A binder at this site had to cover exposed aromatic and aliphatic side chains on the target's helices while also satisfying the backbone groups and acidic side chains of neighbouring loops. The target was a CMP/dCMP-type deaminase domain-containing protein from unclassified Kyanoviridae, and the binder was an 86-residue helical minibinder. All structures and binding outcomes here were computed, and none was measured.

Target sequence: MATKSPLKKQFLDSAIAVAMASNAPKKMGAILLRRNRIVSSAVNNYNRTHPIQYWAAQNAAMIFNEPQLEKKVYLHSEISALIKAKEDADTIIVCRVGGHGGKELRNSRPCSICSTYIRSCSDVVHVHYSTPNGFLYEYWG

Starting binder: MEELMKIFKRLSPEDQREVLDFMERVADAPETRASIREAKKLVGKDSKGRLMLRMLALNALQSMLARGETEAVDEIRALLREKLAQ

Predicted complex (target, then binder):
């Protein structure tokens, strides 16, 4: 069940700024928090892979019986942020921006590959993500 | 599967190794057993190793389910619950 994100504006603005820094056609960014402190951030990169992204894609392909997911091995912002983090995080903020001027919020709810990984392998339980109408919050614990 | 991984993540490195040892003994497929052996090499490592360990364990469990090894997975579930209760 999704509700309006209760995060302070400063964290949501930071997630927007991170997403805007992406060089990908679909600009995505993620920020990990531990309580009220940023522990890592990352953007998506269609030119990079990582063993964790590869295995996450393999697992999602099996769970959803969608073999085409096996080919989606490019590094997503969520998994990249988790890999970079040097301490456990309880919260992730995902953001997508687009539109004319590159500042319009788009839907960024973690895809099946990233959501499976976040739920099963990370310690994150608070998930915030952008939509065209603002940020939503879900508890995944 | 999500509940199994919730337990696995909370276990000590020693208990994680014991669970992986058991998984390797009961898994039918050679490729699943090989993946479990790779996961065992990462037990007790740094934070990057821990993330890969959890992904490989999840993949092994999911592969066993996909192959219909439900009795083996049930035994692993029981072992995980036993370790959590200690």

In the starting model, binder helix 4 laid L51, M52, M55, L56 and L58 against the target's helices, while its R50 and R54 formed salt bridges with target D88 and D123. Binder helix 1 met target residues R119 to S122. Each variant was made from, and compared with, the best design up to that point, called the parent sequence.

## Variant 1: positions 54 and 58

Checked in silico, R54→G with L58→F looked like a severe downgrade. In the parent, binder R54 paired with target D123 and hydrogen-bonded to the C121 backbone, while binder L58 rested on target N59, S120 and C121. The variant could not be placed reliably, so its contacts were unknown. Glycine removes the side chain and can destabilize a helix, and phenylalanine may have been too bulky, but their effects were not separated. The parent was kept.

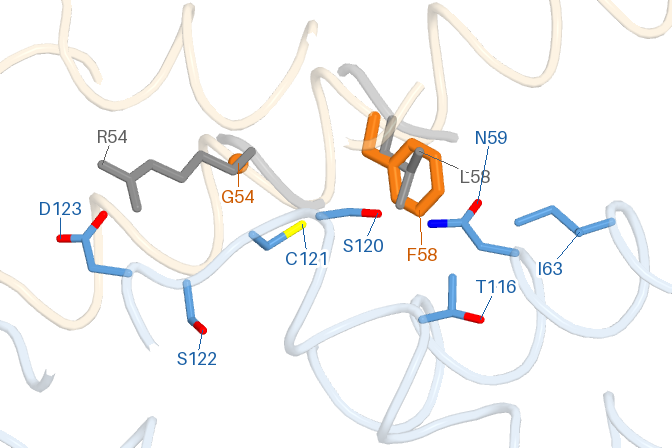
R54→G and L58→F near target N59, S120, C121 and D123, with old side chains in gray, new ones in orange and target residues in blue. Each close-up shows one of several predicted models, with close polar atoms joined by dashes; some don't hold up in repeat predictions, and the text doesn't count them.

## Variant 2: positions 6, 9 and 54

The variant carrying K6→Q, K9→N and R54→T seemed, by prediction, to bind far less strongly than the parent. Binder K6 had grazed target G141, and binder K9 had lain on target S120 and C121 and bonded to the S122 backbone. Again no dependable binding mode emerged. Removing long cationic side chains from the face approaching target D123 was a plausible cause, and the set was discarded.

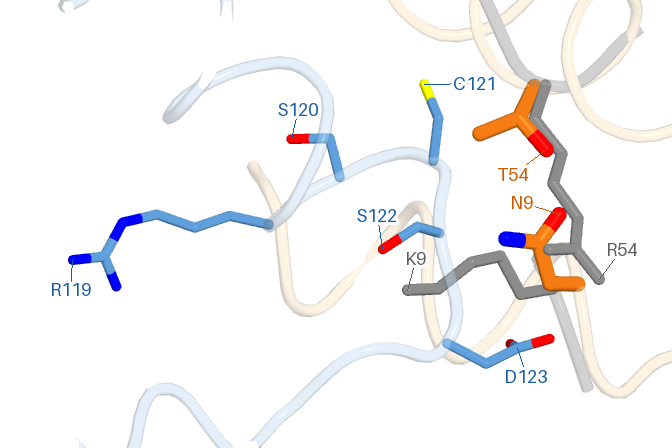
K9→N and R54→T beside target R119 to D123, with the variant overlaid on the parent's pose.

## Variant 3: position 82

Introduced into the binder, E82→R left the predicted affinity about the same. Neither side chain made lasting contact with the target from this position on helix 5, which probably explained why reversing the charge mattered so little. It was not retained.

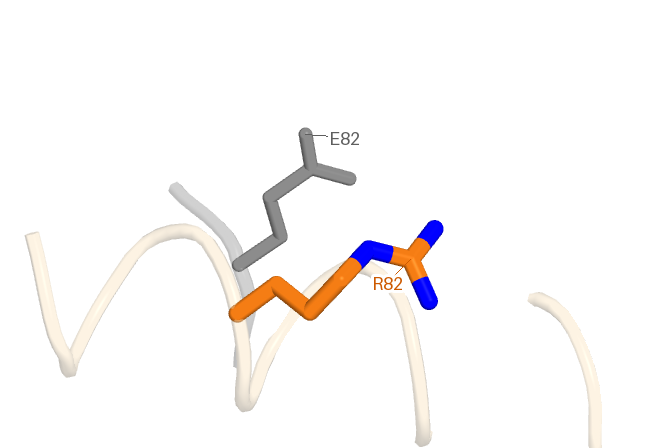
E82→R, with no target residue near enough to be drawn.

## Variant 4: positions 47 and 58

With S47→F and L58→T engineered in, the binder was predicted to be an essentially unchanged partner. Where serine had only brushed target A85, binder F47 covered the loop from A85 to D88. Binder T58 touched target W55 but gave up leucine's contacts with target N59, S120 and C121, and binder M52 and M55 also lost some packing. A gain and a loss may have cancelled, and the parent stood.

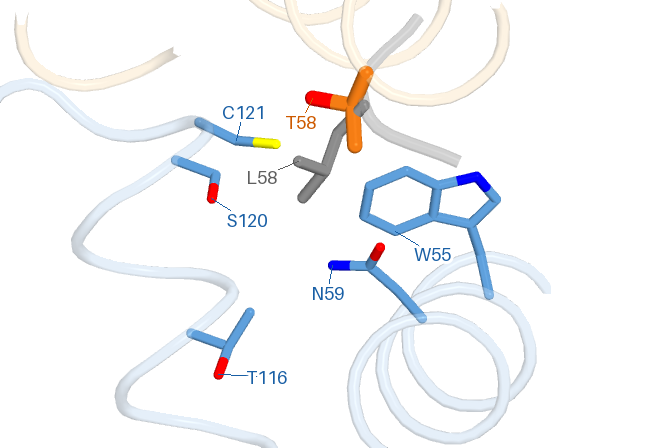
L58→T among target W55, N59, S120 and C121.

## Variant 5: positions 54 and 59

The computed estimate was that R54→Y with N59→R greatly weakened binding. Binder Y54 replaced the salt bridge to target D123 with a hydrogen bond, and binder R59 only skimmed target W55, against which the asparagine had packed. Binder K9 also lost its packing on target S120 and C121. This pair alone could not show which substitution was responsible, and both were dropped.

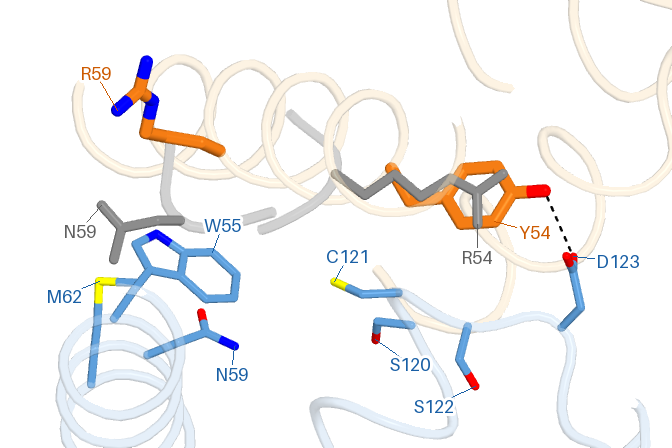
R54→Y and N59→R with target W55, N59, C121 and D123.

## Variant 6: positions 9 and 55

In silico, K9→R with M55→E looked like a wash. Binder R9 added a salt bridge to target D123. Binder E55 kept much of methionine's packing, on target W55, A56 and Y117, and hydrogen-bonded to the A56 backbone. The cost of putting a carboxylate among hydrophobic groups may have offset the new polar contacts. Neither substitution was carried forward.

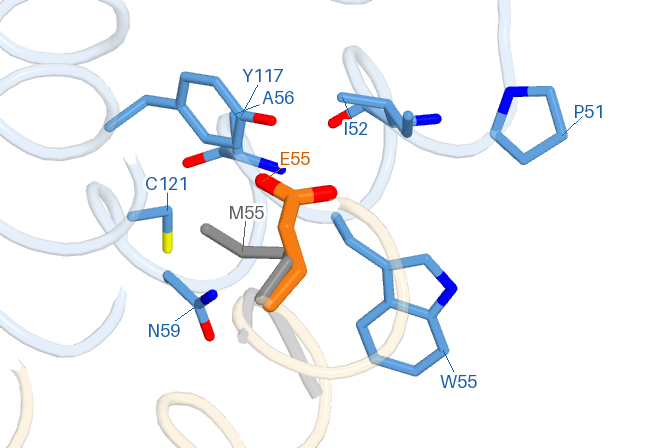
M55→E surrounded by target I52, W55, A56, N59 and Y117.

## Variant 7: position 47

The S47→R variant appeared in the model to bind more strongly than the parent. Serine had scarcely reached target A85, whereas arginine extended from helix 4 along target A85 and E87, hydrogen-bonded to the backbone of L82 and A85, and formed a salt bridge with D88. A long, positive hydrogen-bond donor seemed well matched to an acidic loop with accessible carbonyls. This variant became the parent sequence.

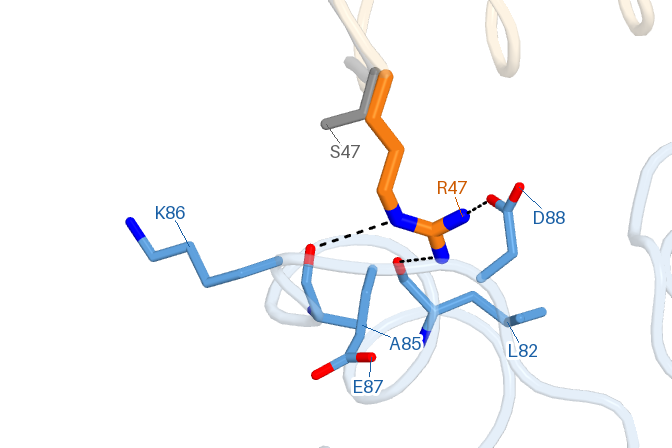
S47→R beside target L82 and the loop from A85 to D88.

## Variant 8: positions 2 and 5

Introduced together into helix 1, E2→R and M5→L compromised the predicted affinity. Binder E2 formed a salt bridge with target R119 in the current parent, and arginine put a like charge there instead. Binder L5 sat on target S120 as methionine had, while binder K9 lost contacts with target R119 and S120. Charge repulsion was the likelier cause, although it was not tested alone. The parent was kept.

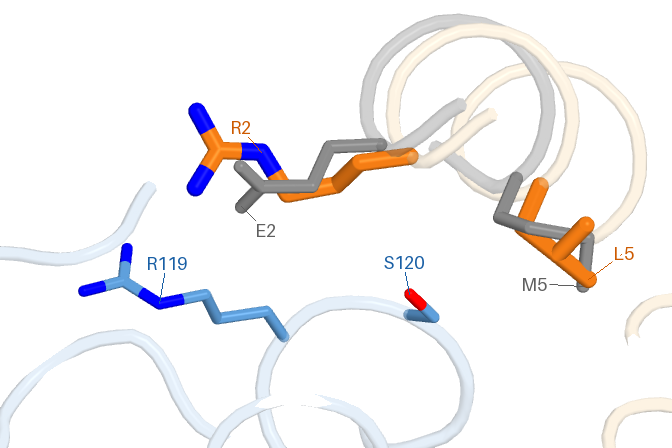
E2→R and M5→L opposite target R119 and S120.

## Variant 9: positions 55 and 56

With M55→N and L56→F built in, the target was predicted to find the binder a tighter partner. Binder N55 stayed against target W55 and Y117 and added hydrogen bonds to target N59 and the I52 backbone. Binder F56 took over leucine's contact with target W55, which binder M52 now also touched. Both the polar bonds and the aromatic pairing could have helped, and the two substitutions entered the parent sequence together.

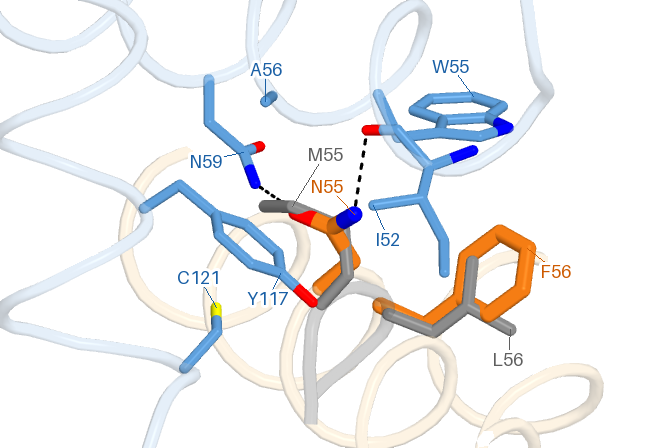
M55→N and L56→F with target I52, W55, N59 and Y117.

## Variant 10: position 54

The calculation suggested that R54→Y left binding roughly unchanged. Tyrosine still leaned on target C121 but lost both the hydrogen bond to its backbone and the salt bridge to D123. That ion pair therefore seemed dispensable in this parent, at least with a large side chain in its place, which cast suspicion on N59→R in variant 5. Binder R54 stayed.

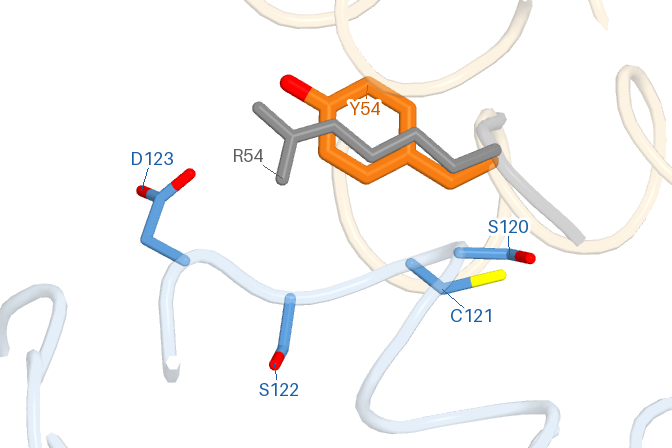
R54→Y next to target S120 to D123.

## Variant 11: positions 38, 55 and 62

Tested computationally, E38→R, N55→A and Q62→V looked like an upgrade. Binder R38, on helix 3, just reached target W55. Binder A55 lost asparagine's side-chain contacts and kept only a backbone hydrogen bond to target N59, while binder V62 lay on target M62 and I63 as glutamine had. The contacts did not readily explain the gain. Alanine's preference for helices or valine's match to a nonpolar patch may have contributed. All three joined the parent sequence.

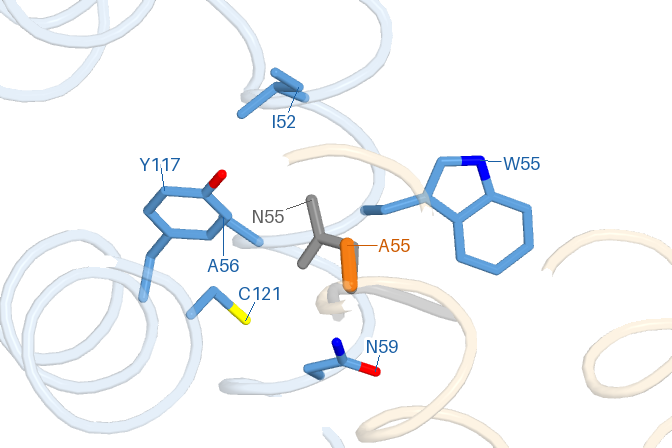
N55→A facing target I52, W55, N59 and Y117.

## Variant 12: positions 54, 59 and 80

The variant with R54→Y, N59→R and L80→F seemed, as modelled, to bind less strongly than the parent. Binder Y54 kept only its packing on target C121, and F80 on binder helix 5 made no stable contact. Binder R59 reached target M62 and the Q58 backbone but lost asparagine's hydrogen bond to target N59. Because R54→Y alone had been tolerated, arginine at 59 was again the main suspect despite its wider reach. None was adopted.

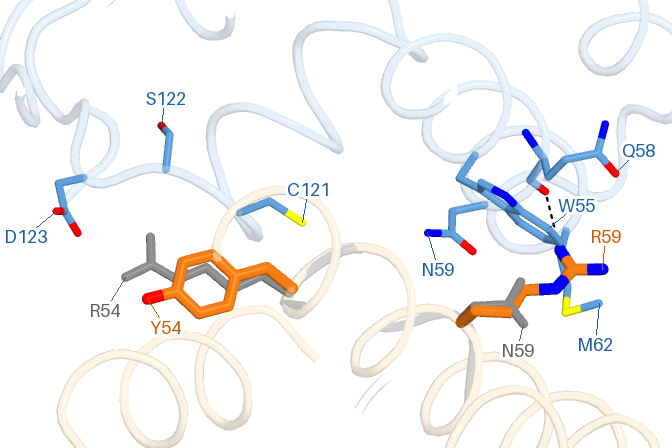
R54→Y and N59→R near target W55, Q58, N59, M62 and C121.

## Variant 13: position 62

Placed in the binder, V62→I conserved the computed affinity. Isoleucine kept valine's contacts with target M62 and I63 and also touched target N59. The extra carbon apparently added little to a patch that was already covered, so valine remained.

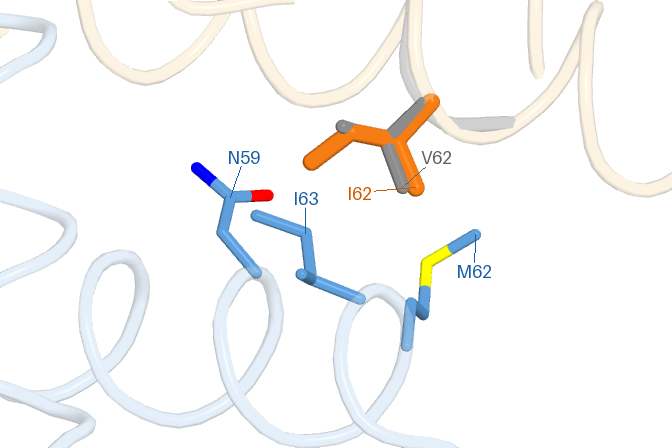
V62→I against target N59, M62 and I63.

## Variant 14: position 63

Given S63→A, the binder was expected to be much the same partner for the target. Serine and alanine each only grazed target M62, suggesting that the hydroxyl did little at this edge of the interface. Binder L51 lost its packing on target Y117 without evident cost. The parent was unchanged.

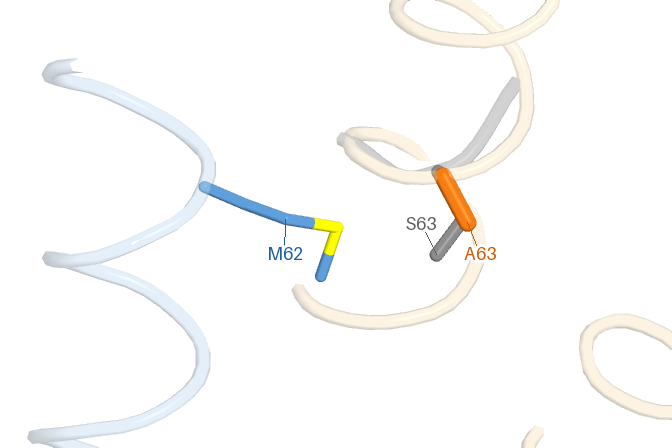
S63→A near target M62.

## Variant 15: positions 47 and 63

The prediction was that R47→N with S63→F weakened binding. Binder N47 kept a hydrogen bond to the target A85 backbone but lost the D88 salt bridge and the rest of arginine's hold on that loop. Binder F63 settled onto target M62. In light of variant 7, losing the arginine was the more probable cause. The pair was rejected.

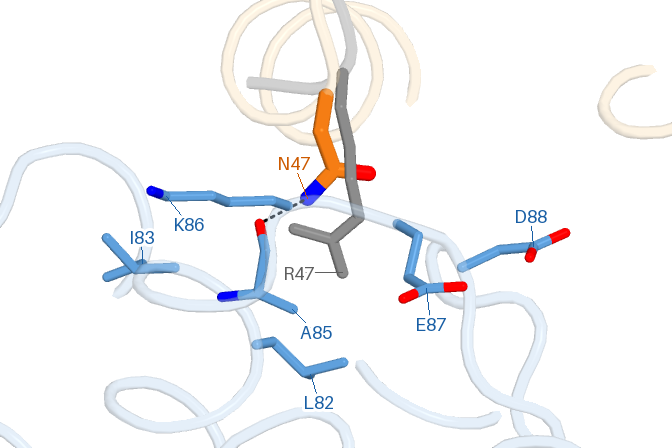
R47→N beside target L82, A85, E87 and D88.

## Variant 16: positions 6, 52 and 58

Checked in silico, K6→M, M52→V and L58→Q looked like a downgrade. Binder M6 could not make lysine's hydrogen bond to the backbone of the target's C-terminal G141. The shorter binder V52 kept target I52 but lost P51. Binder Q58 hydrogen-bonded to target N59 and S120 while giving up packing on S120 and C121. The new bonds apparently did not repay these losses, though no single substitution could be blamed. The parent was retained.

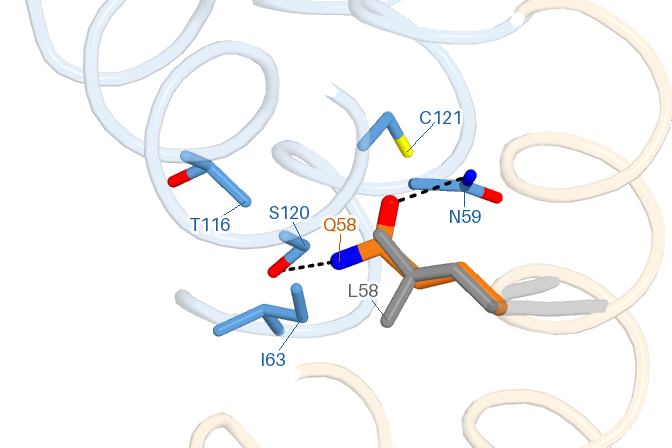
L58→Q among target N59, I63, S120 and C121.

## Variant 17: position 66

The A66→R variant appeared, by computation, to bind about as strongly as the parent. Alanine had made no persistent contact, whereas arginine lay on target M62 and hydrogen-bonded to its backbone and to N65. At the rim, such bonds may barely repay the cost of displacing water and ordering a flexible side chain. The substitution was not kept.

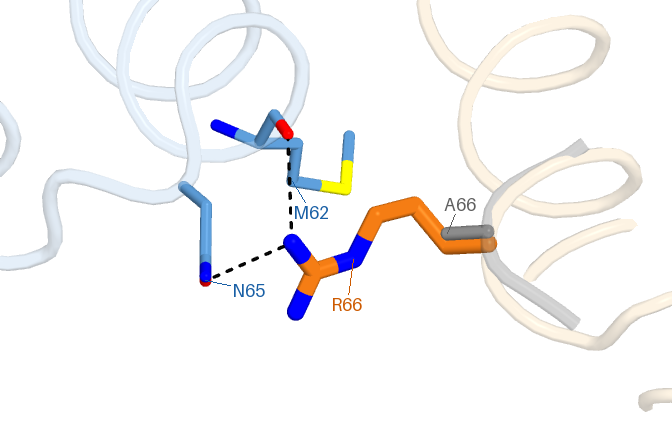
A66→R with target M62 and N65.

## What the predictions favored

The best design was variant 11, which carried E38→R, S47→R, M55→A, L56→F and Q62→V relative to the start. It had a confidently modelled interface and was predicted to bind far better than the starting binder.

Final binder: MEELMKIFKRLSPEDQREVLDFMERVADAPETRASIRRAKKLVGKDRKGRLMLRAFALNALVSMLARGETEAVDEIRALLREKLAQ

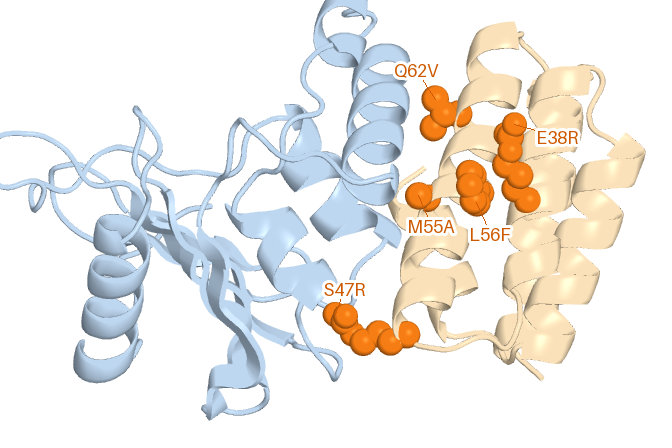
The whole final complex, with the target in pale blue, the binder in pale orange and side chains that differ from the start as orange spheres.

The predictions favored a binder whose helix 4 offered positive charge to the target's acidic loop and mostly nonpolar side chains to its helices. Arginine at binder position 47 had the clearest support, engaging the loop backbone and joining binder R50 at target D88. Binder L51, M52, F56 and L58 covered the surface around target I52, W55, Y117 and C121, and either valine or isoleucine at binder 62 suited target M62 and I63. Binder position 55 accepted varied chemistry, including alanine, and position 54 accepted arginine or tyrosine. On helix 1, the favored design kept E2 opposite target R119, with lysines at 6 and 9 bonding to the target backbone.

The changes to avoid, all inferred from variants with several substitutions, were positive charge at binder 2, a short side chain at 47, glycine or threonine at 54, and arginine in place of asparagine at 59. Combinations that removed the helix 1 lysines or reduced packing at 52 and 58 while losing K6 also fared poorly. Extra contacts at the rim did not by themselves improve predicted binding.